The starting design was an antibody Fv directed at a DUF4326 domain-containing protein from Stappiaceae.

Target sequence: MTPKRIQMTRNKPWRCEAPEAVKVDRSTKWGNPFRIGDDMPGAPGVPMDAEDVCQCFELLTIPTLPVHELTDKDLACWCAPGAPCHADVLLKYANRCAGQSSADGEM

Starting design: VH: QITLKESGPTLVKPTQTLTLTCTFSGFSLSTGDIILSWIRQPPGKALEWLASIGEFDSKLNNPSLKSRLTVTKDTSKNQVVLTMTNMDPVDTATYYCARGFSGDGTPYYFDIWGQGTLVTVSS VL: DIQMTQSPSSLSTSVGDRVTITCRASQDISNNLAWYQQKPGKAPKLLIYAANKLQSGVASRFSGSGSGTDFTFTISSLQPEDVATYFCQQQYSLPYTFGQGTKLEIK

Modelled complex:
């Protein structure tokens, strides 16, 4: 039941296994604008690695995204299992304060 | 009711490592709309952003200072710690802890600052 | 790095006057600009964020305008307590950078 990251591959139809998962690759508004191998912002000639692009995504991109739309949803991306991925960042932010009390009602 | 307070040494010798602690109250990093940042101001000069840390330990450092900076947090103590290696007289500045807040889909803006601590680097 | 250039560097004017300070970014930063007030020996205080939005608890005589590269900060009617140095700051890209400041005095 815990929302998870799902790897998209061309060899396996991930939509059959997780038809309700949300695609978060660069074809959607959820994509990471920071690319591995591009220069670190403010540091010409210093390429970003996978961890760098995720840290930039968290601190620079997340605040501008409506991450609440992803609450309780599995997220699909191309990243290999275990590799640093912006989808893991989205999962953390979309599901962080799931404790909103039902006693407050809906407005 | 929201406060940030910087603490640490006020005098450091060249080559030594500076460690500053920011103790905050009245808010939590776990809301996700907040980051904590270190910003310094050399005497008579512009403010310079040093580093930021978020709820899930994501960190960004000013690239001009590269590996000299380490920022960490201790959520049990409501503290963020800056470590800066190989101090030099040009690093003499007032060091501020600042809260970054994001509302309405905006980037983080530094809405609340500590009073700052002057660190002098002198032989 | 994105350079932030303020004009003027200092200004002396009378209580009740309109004060205008400009800030120019070395590249397009959209509306990602803040204005701060700093009194001698004190920490900066956020006045304006997102170019034109007034921070909670800040007097309505302060305002901001502009987008792209050219930004303006205005005090509609200068008060004695407004003696300070004023800074712009871009939040568009790393490293975050600040203007050199405009020192405001009352004659």
């Amino acid at each position: 039941m815990t929302p998870k990251r799902i790897q998209m591959t061309r060899n396996k139809p991930w939509r059959c296994e997780a038809p309700e998962a949300v695609k978060v690759d660069r074809s959607t508004k959820w994509g990471n604008p920071f690319r591995i191998g591009d220069d670190m912002p403010g540091a010409p000639g210093v390429p970003m690695d996978a961890e760098d692009v995720c840290q930039c995504f968290e601190l620079l991109t997340i605040p501008t995204l409506p991450v609440h739309e992803l609450t309780d949803k599995d997220l699909a991306c191309w990243c290999a299992p275990g590799a640093p991925c912006h989808a893991d960042v989205l999962l953390k932010y979309a599901n962080r304060c799931a404790g909103q009390s039902s006693a407050d009602g809906e407005m | 009711q929201i406060t940030l307070k910087e603490s640490g040494p006020t005098l450091v010798k060249p080559t030594q490592t500076l460690t500053l602690t920011c103790t905050f109250s009245g808010f939590s990093l776990s809301t996700g709309d907040i980051i904590l940042s270190w910003i310094r101001q050399p005497p008579g000069k512009a403010l310079e952003w040093l580093a930021s840390i978020g709820e899930f330990d994501s960190k960004l450092n000013n690239p001009s200072l590269k590996s000299r900076l380490t920022v960490t947090k201790d959520t049990s103590k409501n503290q963020v710690v800056l470590t800066m290696t190989n101090m030099d007289p040009v690093d003499t500045a007032t060091y501020y802890c600042a809260r970054g807040f994001s509302g309405d889909g905006t980037p983080y803006y530094f809405d609340i600052w500590g009073q700052g601590t002057l660190v002098t680097v002198s032989s | 790095d994105i350079q932030m250039t303020q004009s003027p560097s200092s200004l002396s004017t009378s209580v009740g006057d309109r004060v205008t300070i400009t800030c120019r970014a070395s590249q397009d930063i959209s509306n990602n600009l803040a204005w701060y007030q700093q009194k001698p020996g004190k920490a900066p205080k956020l006045l304006i964020y997102a170019a034109n939005k007034l921070q909670s608890g800040v007097a309505s005589r302060f305002s901001g305008s502009g987008s792209g590269t050219d930004f303006t900060f205005t005090i509609s009617s200068l008060q004695p307590e407004d003696v300070a140095t004023y800074f712009c700051q871009q939040q568009y890209s790393l490293p975050y950078t600040f203007g050199q400041g405009t020192k405001l005095e009352i004659k």

Residues are numbered sequentially along each chain, not by an antibody scheme. Every structure and every effect on binding described here was computed, not measured.

The Fv sat against a largely helical surface. In CDR-H2, VH L60 lay against target Q55, C56, L59 and L60, VH S58 hydrogen-bonded to target E58, and VH F56 rested on target K92 and Y93. CDR-H1 held target R96 through a salt bridge from VH D33 and a backbone hydrogen bond from VH T31, while VH Y108 of CDR-H3 covered target L59 and P63. VL L94 and Y96 both met target L60, and VL L94 and the framework residue VH P63 reached the target loop from P41 to A43. This design served as the first template.

The first replacement, VH G105Y in CDR-H3, was computed to be highly favorable. The glycine had only grazed target P63 and T64, whereas the tyrosine lay along T64, L65 and P66. A backbone hydrogen bond also appeared between VH K59 and target Q55. The broad ring probably helped by covering a surface that glycine, with no side chain, had left open. This design became the template.

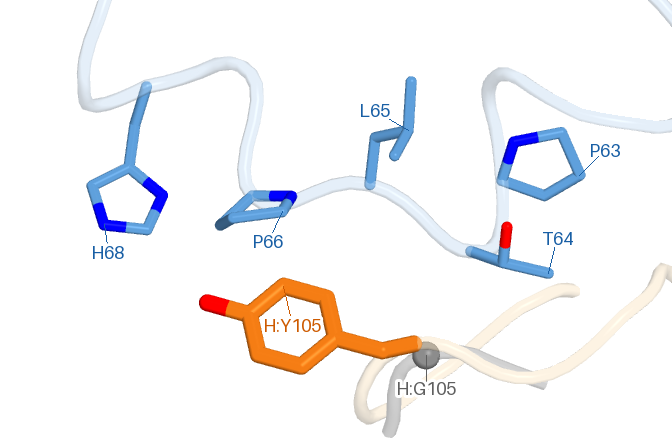
VH G105Y beside target P63, T64, L65, P66 and H68, with the old side chain in gray, the new one in orange and target residues in blue. Only one of the repeated predictions is pictured each time, with dashes for its possible hydrogen bonds; some don't hold up in repeat predictions, and the text doesn't count them.

With VH L60K in CDR-H2, the design was expected to be a much weaker binder. The leucine had nestled against target C56, L59 and L60, and the lysine variant could not be placed reliably. Burying a charge in that nonpolar patch would plausibly be costly, and the template kept its leucine.

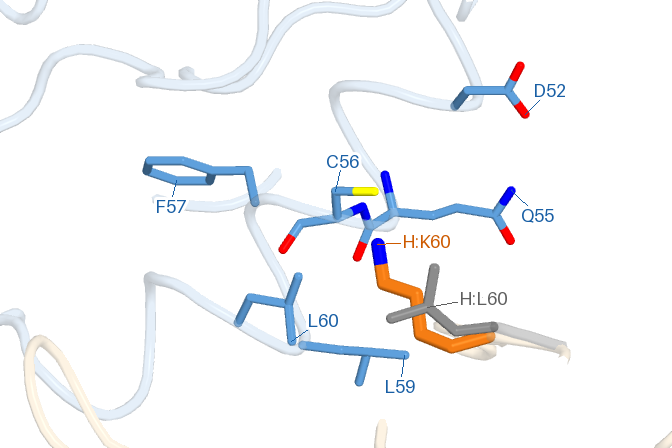
VH L60K, laid onto the template's pose, with target D52, Q55, C56, F57, L59 and L60.

VH T106V in CDR-H3 was computed to be strongly unfavorable and was dropped. The threonine had made only glancing contact with target P63 and T64, yet valine left the binding mode uncertain. These contacts did not explain the loss, though the missing hydroxyl may have mattered to the loop itself.

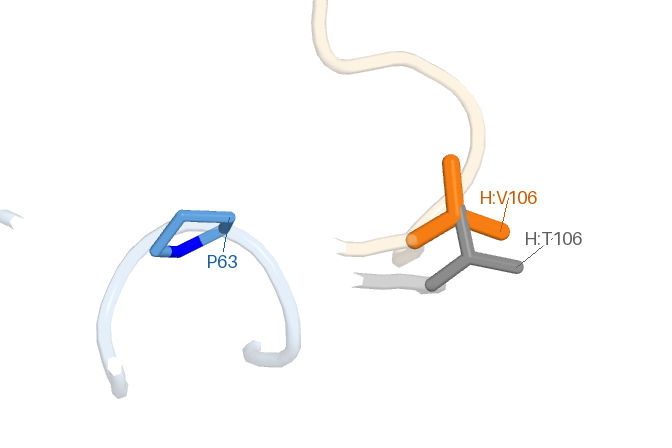
VH T106V near target P63.

In CDR-H1, VH T31A left predicted binding about the same. Threonine had brushed target G99 and alanine brushed R96, suggesting a peripheral position with little to lose. The template was unchanged.

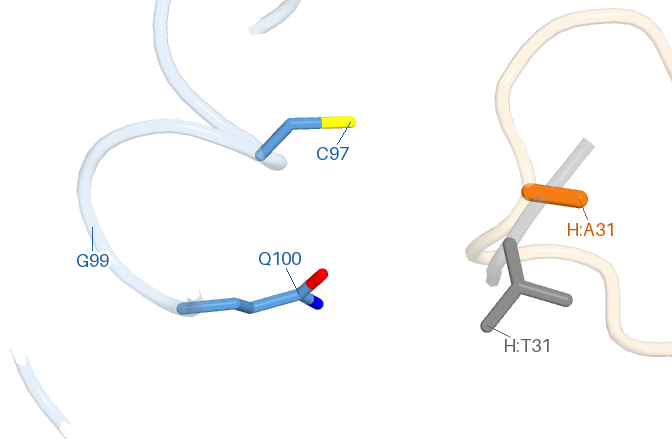
VH T31A with target C97, G99 and Q100.

The design carrying VH K59L in CDR-H2 was expected to bind far more weakly and was set aside. The lysine had contributed a backbone hydrogen bond to target Q55, and no dependable complex emerged with leucine. Since leucine has the same backbone groups, that bond alone did not account for the result.

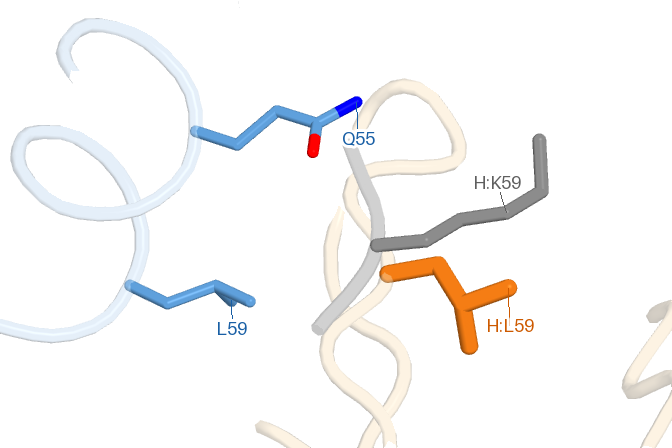
VH K59L beside target Q55 and L59.

VH Y108I was computed to be very unfavorable. This CDR-H3 tyrosine had spanned target L59 and P63, and without it the Fv had no clear placement. A shorter, branched side chain probably could not stand in for the flat ring, despite being hydrophobic. Tyrosine stayed.

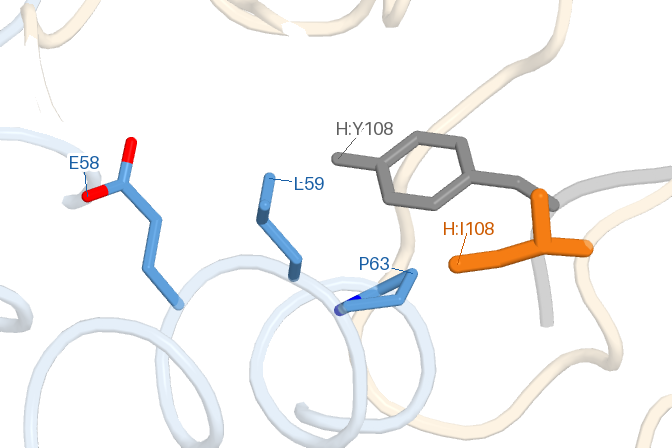
VH Y108I, superimposed on the template's pose, with target E58, L59 and P63.

A different replacement of the CDR-H3 threonine, VH T106W, was expected to give a much weaker binder. Light contact with target P63 and T64 gave way to an unresolved binding mode. Both the similarly sized valine and the bulky tryptophan had now fared badly, so size alone seemed an unlikely cause. The threonine, which perhaps supported the loop's shape, was retained.

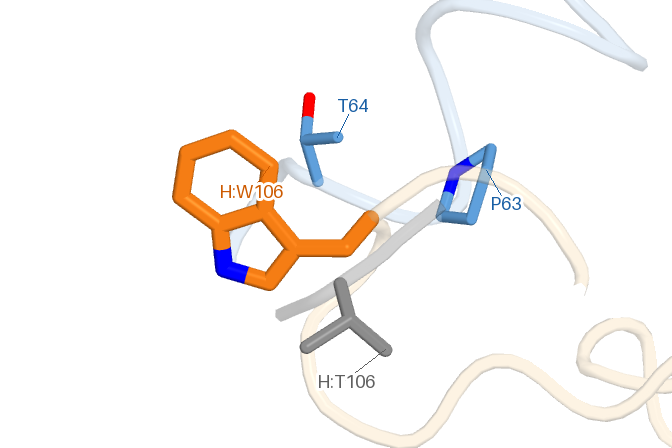
VH T106W, laid onto the template's pose, near target P63 and T64.

VH G103P, also in CDR-H3, was computed to be favorable. Neither glycine nor proline touched the target consistently, but elsewhere VH F56 gained a backbone hydrogen bond to target E58. The benefit was presumably indirect: proline restricts the backbone and may have steadied the loop. The template now carried VH G105Y+G103P.

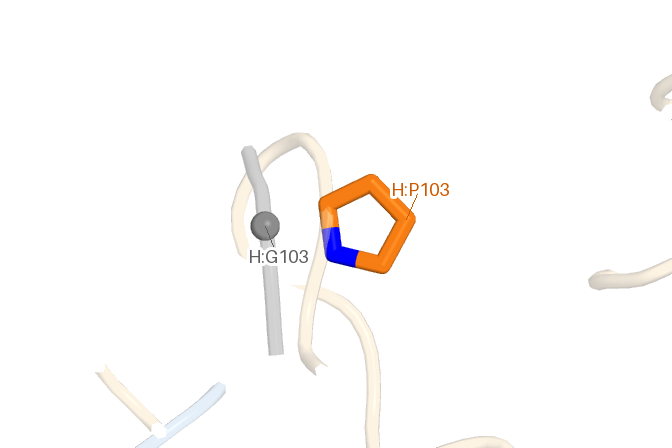
VH G103P, with no target residue close enough to be drawn.

VH G32Y in CDR-H1 was computed to be roughly neutral and was not adopted. The glycine had formed a backbone hydrogen bond to target R96, whereas the tyrosine merely skimmed that residue. The added ring apparently found little surface to cover.

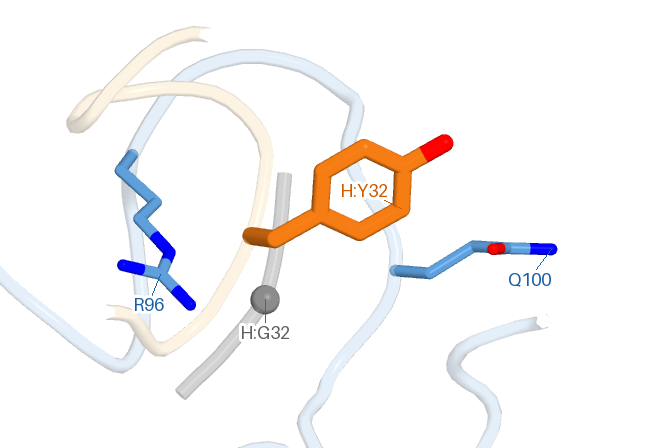
VH G32Y with target R96 and Q100.

With VH L60V, a far weaker binder was expected. Leucine had reached target C56, L59 and L60, while valine met Q55 and L59. VH I35 picked up contact with target L59, but VH F56 lost its hydrogen bond to target E58, and VH S58 no longer rested against target Q55 and L59. Taken with the lysine result, this suggested that the site needed both nonpolar character and leucine's reach. Leucine remained in the template.

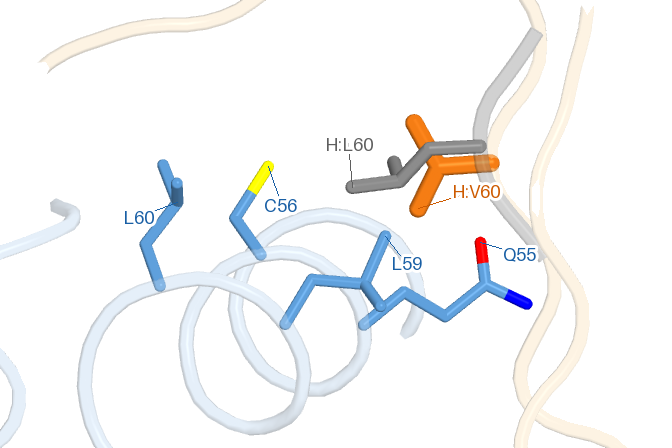
VH L60V among target Q55, C56, L59 and L60.

VH T31S made no appreciable difference to predicted binding. The threonine had just reached target Q100, and serine made equally faint contact with R96, so the lost methyl group seemed unimportant. The template stayed as it was.

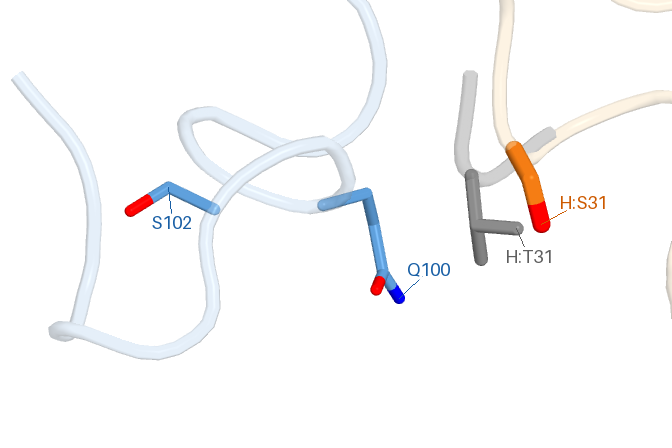
VH T31S near target Q100 and S102.

The design with VH D33I in CDR-H1 was expected to be a stronger binder. It gave up the aspartate's salt bridge to target R96, and the isoleucine settled against target I62, P63 and Y93. VH E55 gained contact with target R96 and a backbone hydrogen bond to target E58, while VL Y96 lost touch with target L60. Burying nonpolar surface probably outweighed the lost charge pair, especially with VH E55 available to the arginine. The template became VH G105Y+G103P+D33I.

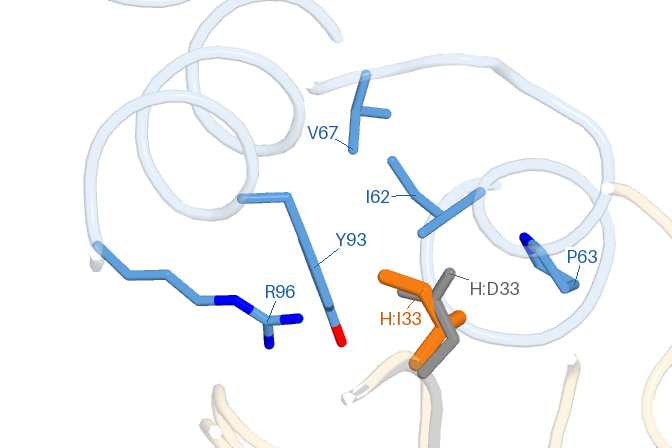
VH D33I with target I62, P63, V67, Y93 and R96.

On this template, VH T31S was again computed to be about neutral. Neither residue kept any lasting contact with the target. A backbone hydrogen bond from VH S58 to target E58 appeared without evident benefit, and the replacement was left out.

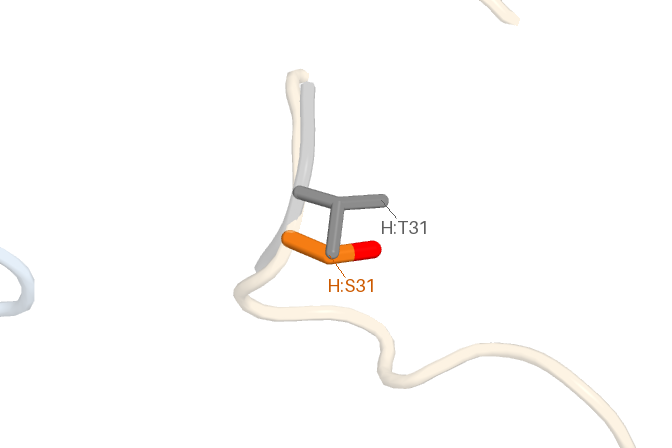
VH T31S, with no target residue near enough to be shown.

The VH G54A design was expected to bind about as well as the template. This CDR-H2 glycine had scarcely met target E58 and L59, and alanine's methyl group fitted against both. VH S58 gained a backbone hydrogen bond to target E58, but VH E55 lost its packing against target R96. The changes may have offset one another, and glycine was kept.

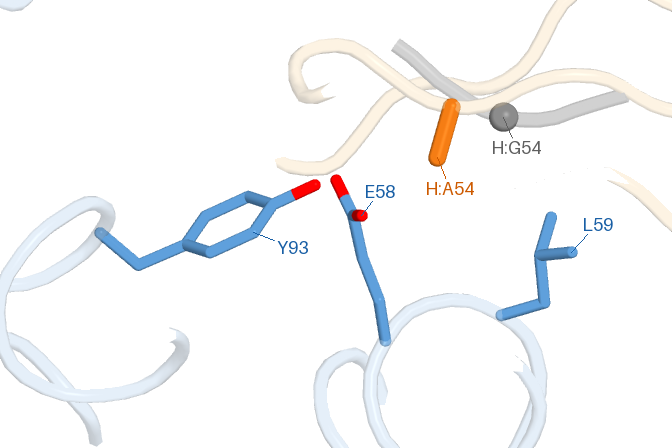
VH G54A beside target E58, L59 and Y93.

VH K59V was computed to be essentially neutral and was not carried forward. The backbone hydrogen bond to target Q55 gave way to slight contact with Q55 and L59, so neither that bond nor the charge seemed indispensable here. The contacts did not reveal why valine was tolerated when leucine, on an earlier template, was not.

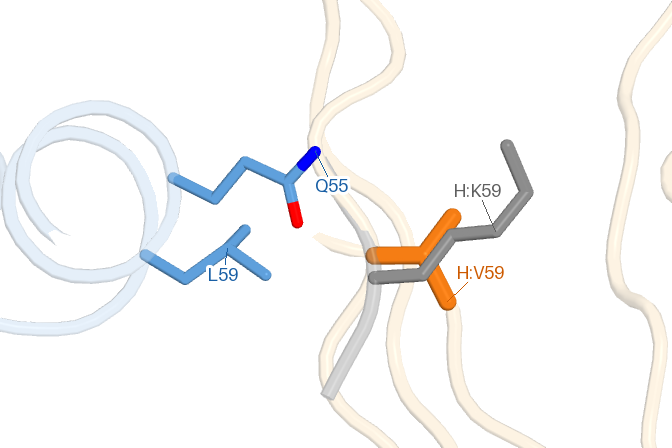
VH K59V with target Q55 and L59.

The best design overall was VH D33I+G103P+G105Y, with VL unchanged. It was expected to be a much stronger binder than the starting design, and its interface was predicted with confidence.

Final design: VH: QITLKESGPTLVKPTQTLTLTCTFSGFSLSTGIIILSWIRQPPGKALEWLASIGEFDSKLNNPSLKSRLTVTKDTSKNQVVLTMTNMDPVDTATYYCARGFSPDYTPYYFDIWGQGTLVTVSS VL: DIQMTQSPSSLSTSVGDRVTITCRASQDISNNLAWYQQKPGKAPKLLIYAANKLQSGVASRFSGSGSGTDFTFTISSLQPEDVATYFCQQQYSLPYTFGQGTKLEIK

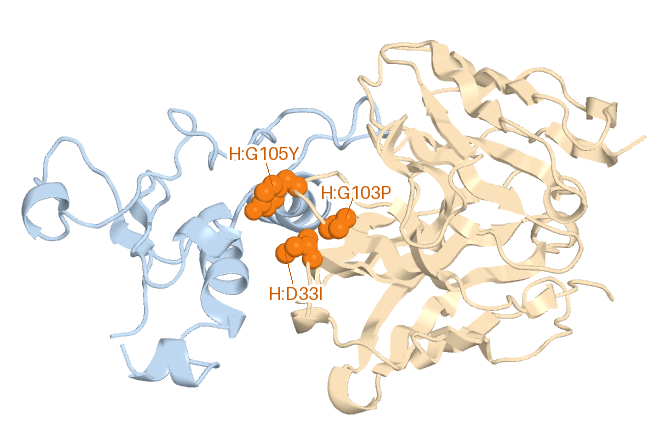
The whole final complex, with the target in pale blue, the binder in pale orange and the side chains of VH D33I+G103P+G105Y as orange spheres.

For this target, the predictions favored well-fitted nonpolar and aromatic side chains: leucine at VH 60 against target L59 and L60, tyrosine at VH 108 over target L59 and P63, isoleucine at VH 33 against target I62, P63 and Y93, and tyrosine at VH 105 along target T64 to P66. VH F56 on target K92 and Y93 and VL L94 on target P41 and L60 extended that coverage. Polar contacts surrounded it, with CDR-H2 hydrogen-bonding to target Q55 and E58, VH G32 and E55 holding target R96, and VH S102 bonding to the backbone of target P63. Within CDR-H3, proline at VH 103 and threonine at VH 106 were preferred despite little or no direct contact.

The predictions argued against lysine or the shorter valine at VH 60, isoleucine in place of the ring at VH 108, valine or tryptophan at VH 106, and leucine at VH 59. The replacements tried at VH 31, 32 and 54 offered no clear gain.